Mutating an antibody Fv against a bacterial KfrB domain-containing protein

Our target was a bacterial KfrB domain-containing protein: MKQRVLVMNGQRLLQNEQGGQWATSKVDKAGVIKPGIYDIYLAGDADKAKTYAGVIVHADGVSVYQQVGKTLIKHAASDFAKVPGTGIDTSVSYEDGQAHSSSASVKQGRKLSR

The starting antibody Fv was: VH: EVQLVESGGGLVQPGRSLRLSCTASGFTFSKYYMSWVRQAPGKGLEWVAEIRDKDDNYHTEYAESVKGRFTISRDDSKSIVYLQMNSLRTEDTALYYCTRAGFGSGDVGSDDDDYMDVWGKGTTVTVSS VL: DIQMTQSPSSVSASVGDRVTITCRASQSIDELLNWYQQKPGKAPKLLIYAASTLQSGVPSRFSGSGSGTDFTLTISSLQPEDFASYFCQQGLKYPSTFGGGTKVEME

Structure prediction before any mutation:
């Protein structure tokens, strides 16, 4: 079943494809996620040798999805001690297979890279 | 009952100021983004401004036609959204709606009203010499 | 700003008619297009969001389609309560601009 995130008018919509149509299963606030369509079902797996900076567009008990530039990155939720929050600009890096996240300010202005 | 009630409209001369209030009830106001949308007599809808919640540092956005003249603000302790309108022009004459966006196809397992758009009845601002 | 152009500005129709309203965006907005209904003297009400998804409680005679720049709202069999004004709104970029509206009125 395909999932996507749709962001508009300050809201984040989690959608599932059912019978060729998108149905909304959850709505909450957009946070700093830019309006748009985020096809999380097409997200690529994280390369644990890299550090990724971008907004978390969705997280569930299995996966954490991050928009990095124009690319969607999927992290395993089990790699985090605490799953990062949705709608927050976040830096994710790995040490010994464990994901470490740090949140930037909810204000947009700059990204942290390290 | 989820409700938005606007007030503070009236007749004012060009160049003057007016402040609109929107009182919210029936939902946890502090967790929602709020907006103003206006409608000139016999005309269509025009989005005016949005204010986000505390988690987003009360970030604001404005239509270009009002930027620099209007200020949206909120008081979470009173559940009120304000629109301060300075340097009013005749083109600002409209019915002003306070709104909370809501999108959804159902309410399965949700006590939250996030799926329902909420509009007030509007308050009329007339800017005339 | 993204300009939203609706057509027609008005349409005269009878109960039972199929009514189609179009909305064109000045640049691609993907599927981030909403449709609102406004009856005289009332606040607008959301009908369709994300181009084609019906809001809860909206009758199935309403449908939306389109992506990119061209969008349609269709009422498959007009009912007496459907005589109203209809507005599209793009949700991609601030300001979240509306179309100019279409008034559907009784012939």
């Amino acid at each position: 079943m395909k999932q996507r995130v749709l962001v508009m008018n300050g809201q984040r919509l989690l959608q599932n494809e059912q019978g060729g149509q998108w149905a909304t299963s959850k709505v909450d606030k957009a946070g700093v996620i830019k309006p748009g369509i985020y096809d999380i079902y097409l997200a690529g797996d994280a390369d644990k040798a890299k550090t990724y900076a971008g907004v978390i567009v969705h997280a569930d008990g299995v996966s954490v999805y991050q928009q990095v530039g124009k690319t969607l990155i999927k992290h395993a939720a089990s790699d985090f001690a605490k799953v990062p929050g949705t709608g927050i600009d976040t830096s994710v890096s790995y040490e010994d297979g464990q994901a470490h996240s740090s949140s930037a300010s909810v204000k947009q202005g700059r990204k942290l890279s390290r | 009952e989820v409700q938005l009630v606007e007030s503070g409209g009236g007749l004012v001369q060009p160049g003057r100021s007016l402040r609109l209030s929107c009182t919210a009830s029936g939902f946890t106001f502090s967790k929602y983004y709020m907006s103003w949308v206006r409608q000139a007599p016999g005309k269509g809808l025009e989005w005016v401004a949005e204010i986000r919640d505390k988690d987003d540092n009360y970030h604001t956005e404005y239509a270009e036609s009002v930027k620099g003249r209007f200020t949206i603000s909120r008081d979470d302790s009173k559940s009120i959204v304000y629109l301060q309108m300075n340097s009013l022009r005749t083109e600002d004459t409209a019915l002003y709606y306070c709104t909370r966006a809501g999108f959804g196809s159902g309410d399965v397992g949700s006590d939250d009203d996030d799926y329902m758009d909420v509009w007030g009845k509007g308050t009329t601002v007339t800017v005339s010499s | 700003d993204i300009q939203m152009t609706q057509s027609p500005s008005s349409v005269s129709a009878s109960v039972g008619d199929r009514v189609t309203i179009t909305c064109r965006a000045s640049q691609s907005i993907d599927e981030l297009l909403n449709w609102y209904q406004q009856k005289p003297g009332k606040a607008p009400k959301l009908l369709i969001y994300a181009a084609s998804t019906l809001q809860s409680g909206v009758p199935s005679r309403f449908s939306g389609s389109g992506s990119g720049t061209d969008f349609t709202l269709t009422i498959s069999s007009l009912q007496p309560e459907d005589f109203a004004s209809y507005f599209c709104q793009q949700g991609l970029k601030y300001p979240s601009t509306f179309g100019g509206g279409t008034k559907v009125e009784m012939e």

Every structure here, and every verdict on whether binding rose, fell or held steady, was computed rather than measured.

We began with light-chain A50→W, numbering sequentially along each chain. This CDR-L2 alanine only grazed target L6 and M8. Set against the template, meaning the best design so far, the variant was predicted to be a far weaker binder. It had no reliable pose, so we could only infer that tryptophan was too bulky for the space.

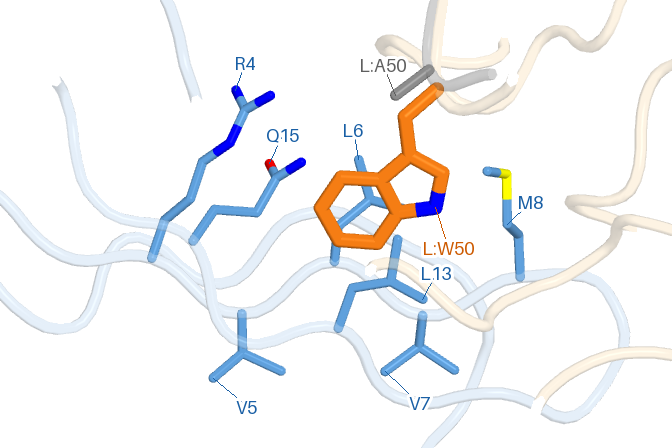
Light-chain A50→W overlaid on the earlier pose near target L6 and M8, with the old side chain gray, the new one orange and target residues blue. In every panel, a dashed line is a polar contact in that particular model; the discussion ignores those that don't recur across predictions.

Next came light-chain E31→L in CDR-L1, where the glutamate formed a salt bridge with target R4 and lay against I37. The mutation was neutral for predicted binding, and the template stayed. Leucine kept the I37 contact without the salt bridge, suggesting that the charge pair was dispensable or that hydrophobic contact made up for it.

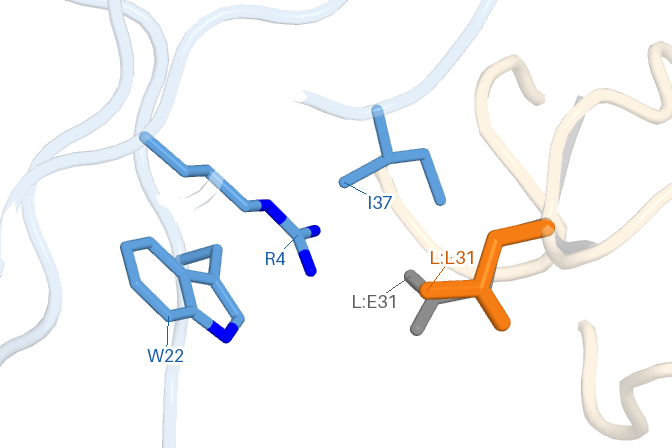
Light-chain E31→L with target R4, W22 and I37.

Light-chain T53→N changed a CDR-L2 threonine that brushed target Q15 and W22. It strengthened predicted binding and became the template. Asparagine hydrogen-bonded to the W22 backbone, probably because its amide reached farther than the hydroxyl had. Elsewhere, light-chain A50 settled against target L6, while heavy-chain Y115 came off target V27.

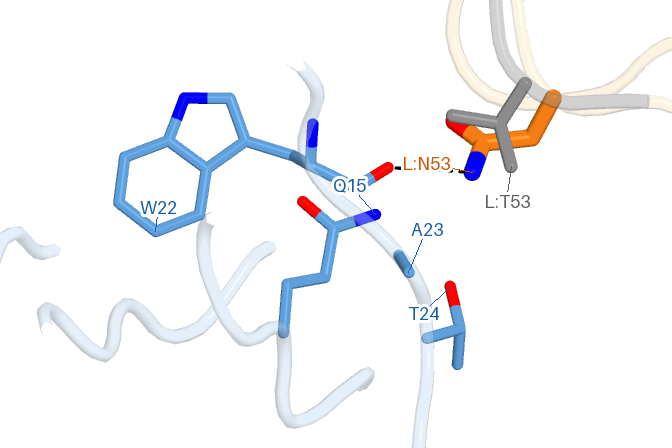
Light-chain T53→N with target Q15, W22, A23 and T24.

Heavy-chain Y115→N replaced that CDR-H3 tyrosine, which now had no lasting target contact. The variant was modelled as about equivalent to the template and was not kept. Asparagine only skimmed target V27, and light-chain Y49 lost its hydrogen bond to target T24. The heavy-chain ring apparently contributed little in this setting.

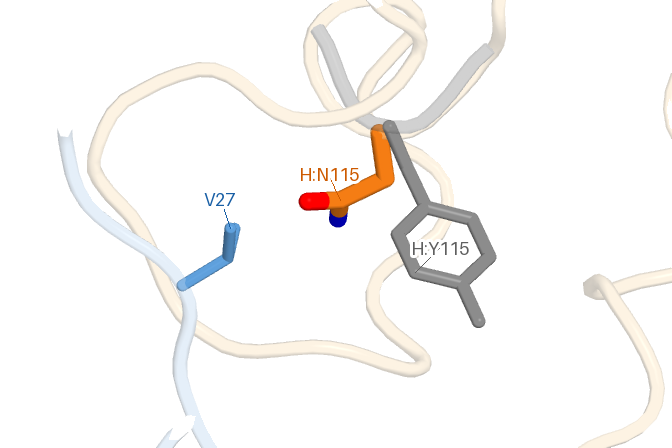
Heavy-chain Y115→N with target V27.

Then heavy-chain F103→N/V108→S came together with light-chain Q89→N/G91→Y. In CDR-H3, F103 rested on target Q11 and L13, its backbone hydrogen-bonding to Q11, while V108 had no steady partner. In CDR-L3, Q89 grazed target N9, and G91 grazed M8, N9 and P35. The combination was strongly unfavorable for predicted binding, and no dependable pose emerged. Lost aromatic packing or crowding at the glycine could have been responsible, but neither was tested alone.

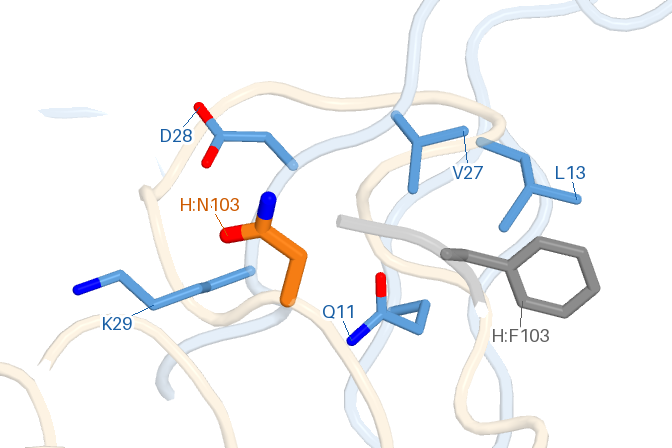
Heavy-chain F103→N overlaid on the earlier pose, with target Q11, L13 and V27.

Heavy-chain S105→K altered a CDR-H3 serine in slight contact with target V27. It strengthened computed binding and was carried forward. The lysine found no steady partner, although heavy-chain Y115 returned to V27. Its own contacts did not explain the gain, which may have come indirectly through the loop.

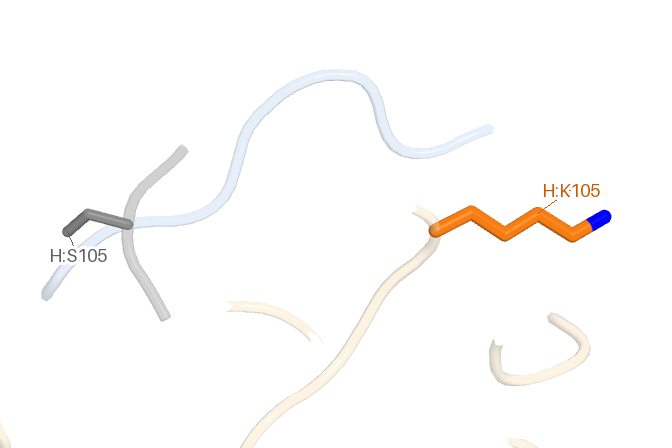
Heavy-chain S105→K, with the old binder overlaid on the new pose and no target residue close enough to draw.

In the same loop, heavy-chain A101→P replaced an alanine that lightly touched target N9 and Q11. Against the template, this variant was predicted to be a far weaker binder. Proline made the same faint contacts, so those offered no explanation. Its ring restricts the backbone and removes an amide hydrogen, which may have suited the loop poorly in these surroundings.

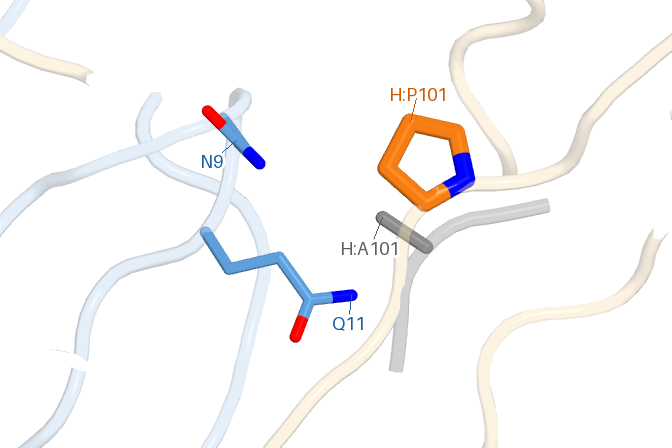
Heavy-chain A101→P with target N9 and Q11.

The next variant was heavy-chain K31→N/Y33→T/A101→P/Y115→N. In CDR-H1, K31 grazed target K29, while Y33 lay on target G10 and hydrogen-bonded to the G31 backbone. In CDR-H3, A101 brushed target N9 and Q11, and Y115 rested on V27. The set was favorable for predicted binding and became the template.

Heavy-chain N31 now lay against target K29 and hydrogen-bonded to it, and heavy-chain P101 pressed on target N9, while the tyrosine replacements made only faint contacts. Heavy-chain D56 reached target V32. At target T24, light-chain N53 gained a bond to the backbone, and light-chain Y49 traded its hydrogen bond for packing. Light-chain E31 left target I37, and light-chain Q89 lost a bond to target N9. Removing a positive charge beside K29 may have helped, and smaller neighbors may have accommodated the proline that had fared badly alone, but no single mutation could take the credit.

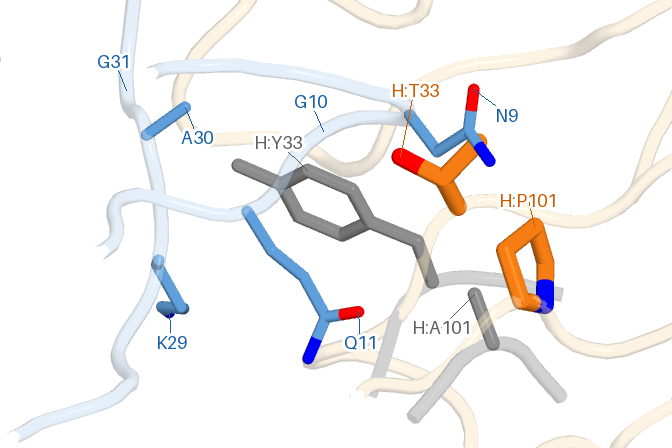
Heavy-chain Y33→T/A101→P with target N9, G10, Q11 and G31.

Light-chain Y49→R changed a framework tyrosine lying across target L13 and T24. It greatly weakened modelled binding. Arginine kept only the L13 contact, and the pose shifted. Some new packing appeared, but heavy-chain N31 lost target K29 and heavy-chain D56 lost target V32. A flexible, charged side chain was probably a poor substitute for a flat ring here.

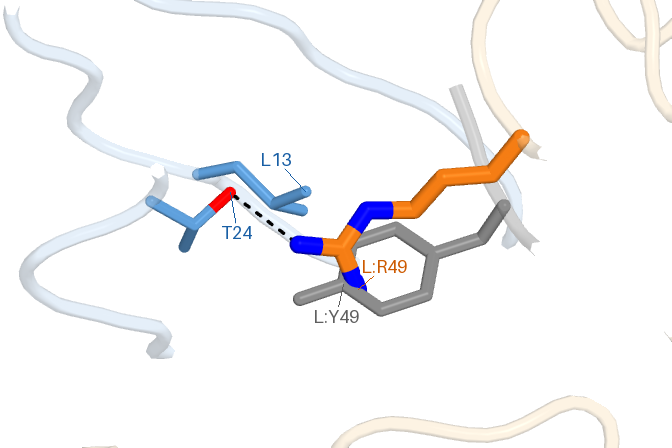
Light-chain Y49→R with target L13 and T24.

Light-chain L32→I concerned a CDR-L1 leucine nestled among target L6, M8, P35, G36 and I37. The variant was predicted to be a weaker binder than the template. Isoleucine lost L6 and P35, and light-chain N53 stopped hydrogen-bonding to target T24, although light-chain Y49 resumed doing so. Branching next to the backbone seemed to fit this hydrophobic patch less well.

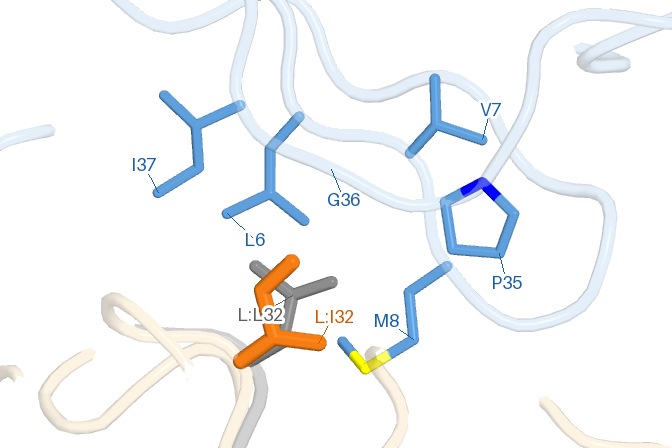
Light-chain L32→I with target L6, M8, P35, G36 and I37.

We then came to heavy-chain D56→I/P101→T/G102→Q/N115→I. In CDR-H2, D56 lay against target G31 and V32. In CDR-H3, P101 rested on target N9, G102 brushed Q11, and N115 brushed Q11 and V27. Together the mutations were strongly unfavorable for computed binding. Without a trustworthy pose the cause stayed open, though replacing both proline and glycine could have reshaped the loop.

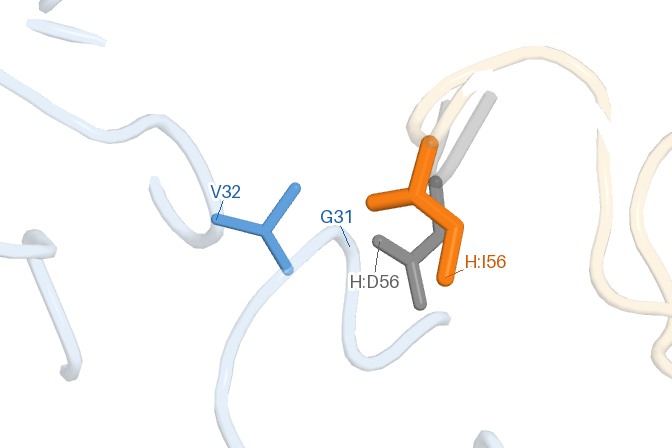
Heavy-chain D56→I overlaid on the earlier pose, with target G31 and V32.

Light-chain L32→M returned to the leucine among target L6, M8, P35, G36 and I37. It left predicted binding essentially unchanged, and leucine stayed. Methionine preserved all those contacts, presumably because its unbranched chain could follow a surface that isoleucine only partly covered.

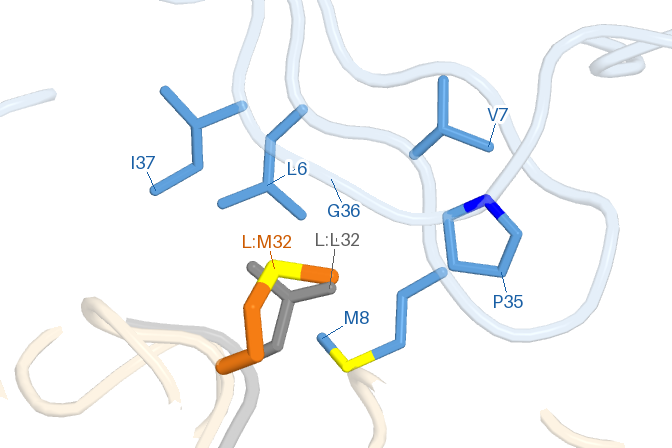
Light-chain L32→M with target L6, M8, P35, G36 and I37.

Heavy-chain K105→H was combined with light-chain E31→W/S52→W/L92→F. By now the lysine rested on target S25. On the light chain, E31 paired with target R4, S52 grazed target W22, and L92 grazed target P35 and G36. The variant was modelled as a far weaker binder than the template and could not be placed reliably. So much added aromatic bulk may have crowded the interface, but no one mutation could be blamed.

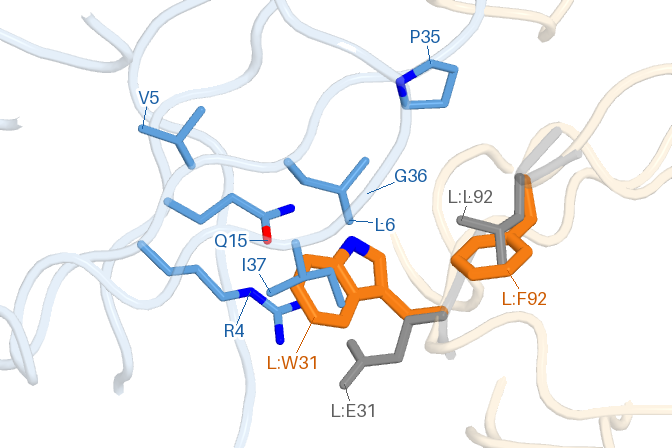
Light-chain E31→W/L92→F overlaid on the earlier pose, with target R4, P35, G36 and I37.

Heavy-chain D55→G replaced a CDR-H2 aspartate that formed a salt bridge with target K29. It was unfavorable for predicted binding. Glycine made no lasting contact, heavy-chain N31 also let go of K29, and heavy-chain D56 left target V32. The charge pair probably helped hold these neighboring contacts in place.

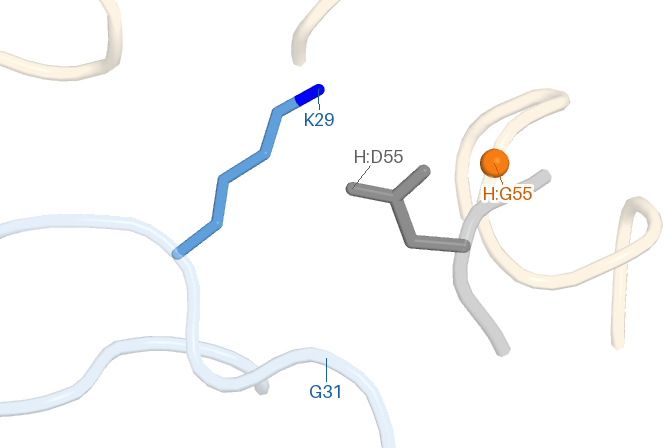
Heavy-chain D55→G with target K29 and G31.

Light-chain S52→T added a methyl group to the CDR-L2 serine at the edge of target W22. It left computed binding about the same and was not adopted. Threonine touched W22 just as lightly, so the extra carbon apparently added little.

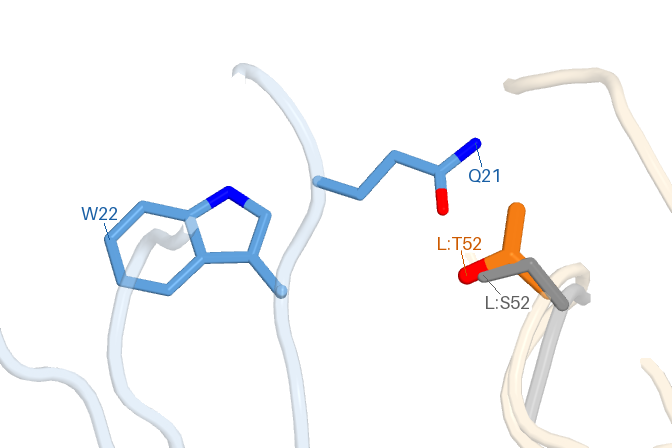
Light-chain S52→T with target Q21 and W22.

Heavy-chain N31→Q/P101→Q was joined by light-chain N34→L/G91→F. Heavy-chain N31 hydrogen-bonded to target K29 and P101 rested on target N9, while light-chain N34 lay against target M8 and G91 brushed target M8, N9 and P35. Set against the template, the variant was predicted to be a far weaker binder. Heavy-chain Q31 lost K29, although the other new residues still met M8 or N9. The pose shifted, giving CDR-H3 new contacts with target V27, passing the K29 salt bridge from heavy-chain D55 to D56, and breaking the bond from heavy-chain R52 to target G31. Added bulk may have displaced the Fv, though the mutations were not separated.

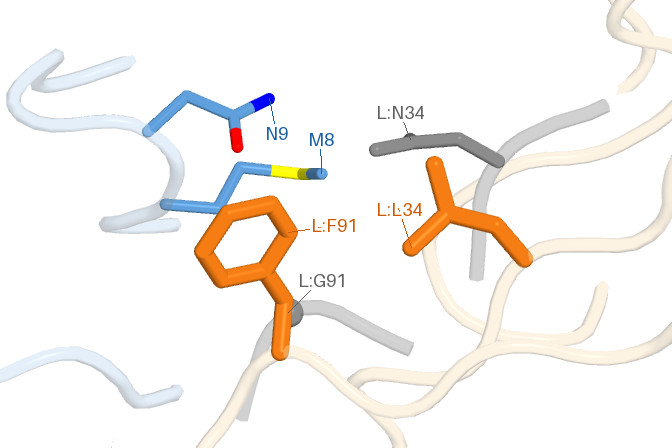
Light-chain N34→L/G91→F with target M8 and N9.

The best design overall thus carried light-chain T53→N and heavy-chain K31→N/Y33→T/A101→P/S105→K/Y115→N. It was predicted to bind far better than the starting Fv, with a confidently modelled interface.

Its sequence was: VH: EVQLVESGGGLVQPGRSLRLSCTASGFTFSNYTMSWVRQAPGKGLEWVAEIRDKDDNYHTEYAESVKGRFTISRDDSKSIVYLQMNSLRTEDTALYYCTRPGFGKGDVGSDDDDNMDVWGKGTTVTVSS VL: DIQMTQSPSSVSASVGDRVTITCRASQSIDELLNWYQQKPGKAPKLLIYAASNLQSGVPSRFSGSGSGTDFTLTISSLQPEDFASYFCQQGLKYPSTFGGGTKVEME

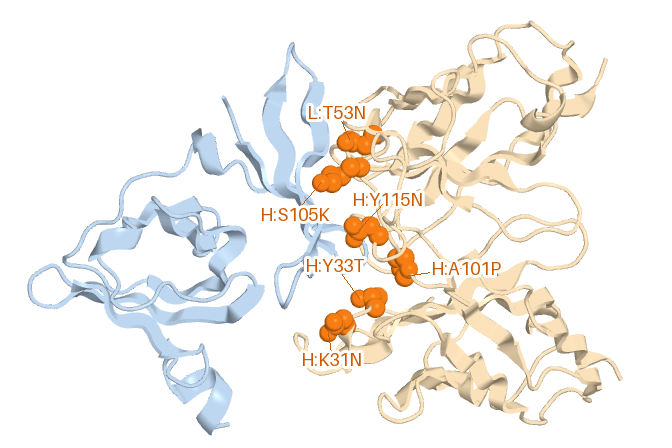
The whole final complex, with the target pale blue, the binder pale orange and side chains that differ from the start as orange spheres.

So what did this target want? On the light chain, the predictions favored leucine or methionine at 32 for the patch around target L6, M8 and P35, with a small residue at 50 and N34 retained against M8. They favored tyrosine at light-chain 49 over target L13 and T24, and asparagine at 53 to hydrogen-bond to the strand carrying T24. The salt bridge to target R4 appeared optional.

On the heavy chain, they favored aspartate at 55 for target K29. The best design also offered K29 a short amide at heavy-chain 31, held target G31 with heavy-chain R52 and D56, and laid heavy-chain F103 across target M8, N9, Q11 and L13, though none of these was tested alone. Lysine at heavy-chain 105 helped for unclear reasons, and proline at 101 was accepted only with its accompanying mutations.

The predictions argued against tryptophan at light-chain 50, arginine at 49 and isoleucine at 32, against glycine at heavy-chain 55, and against combinations that put new aromatic rings at light-chain 91 or 92.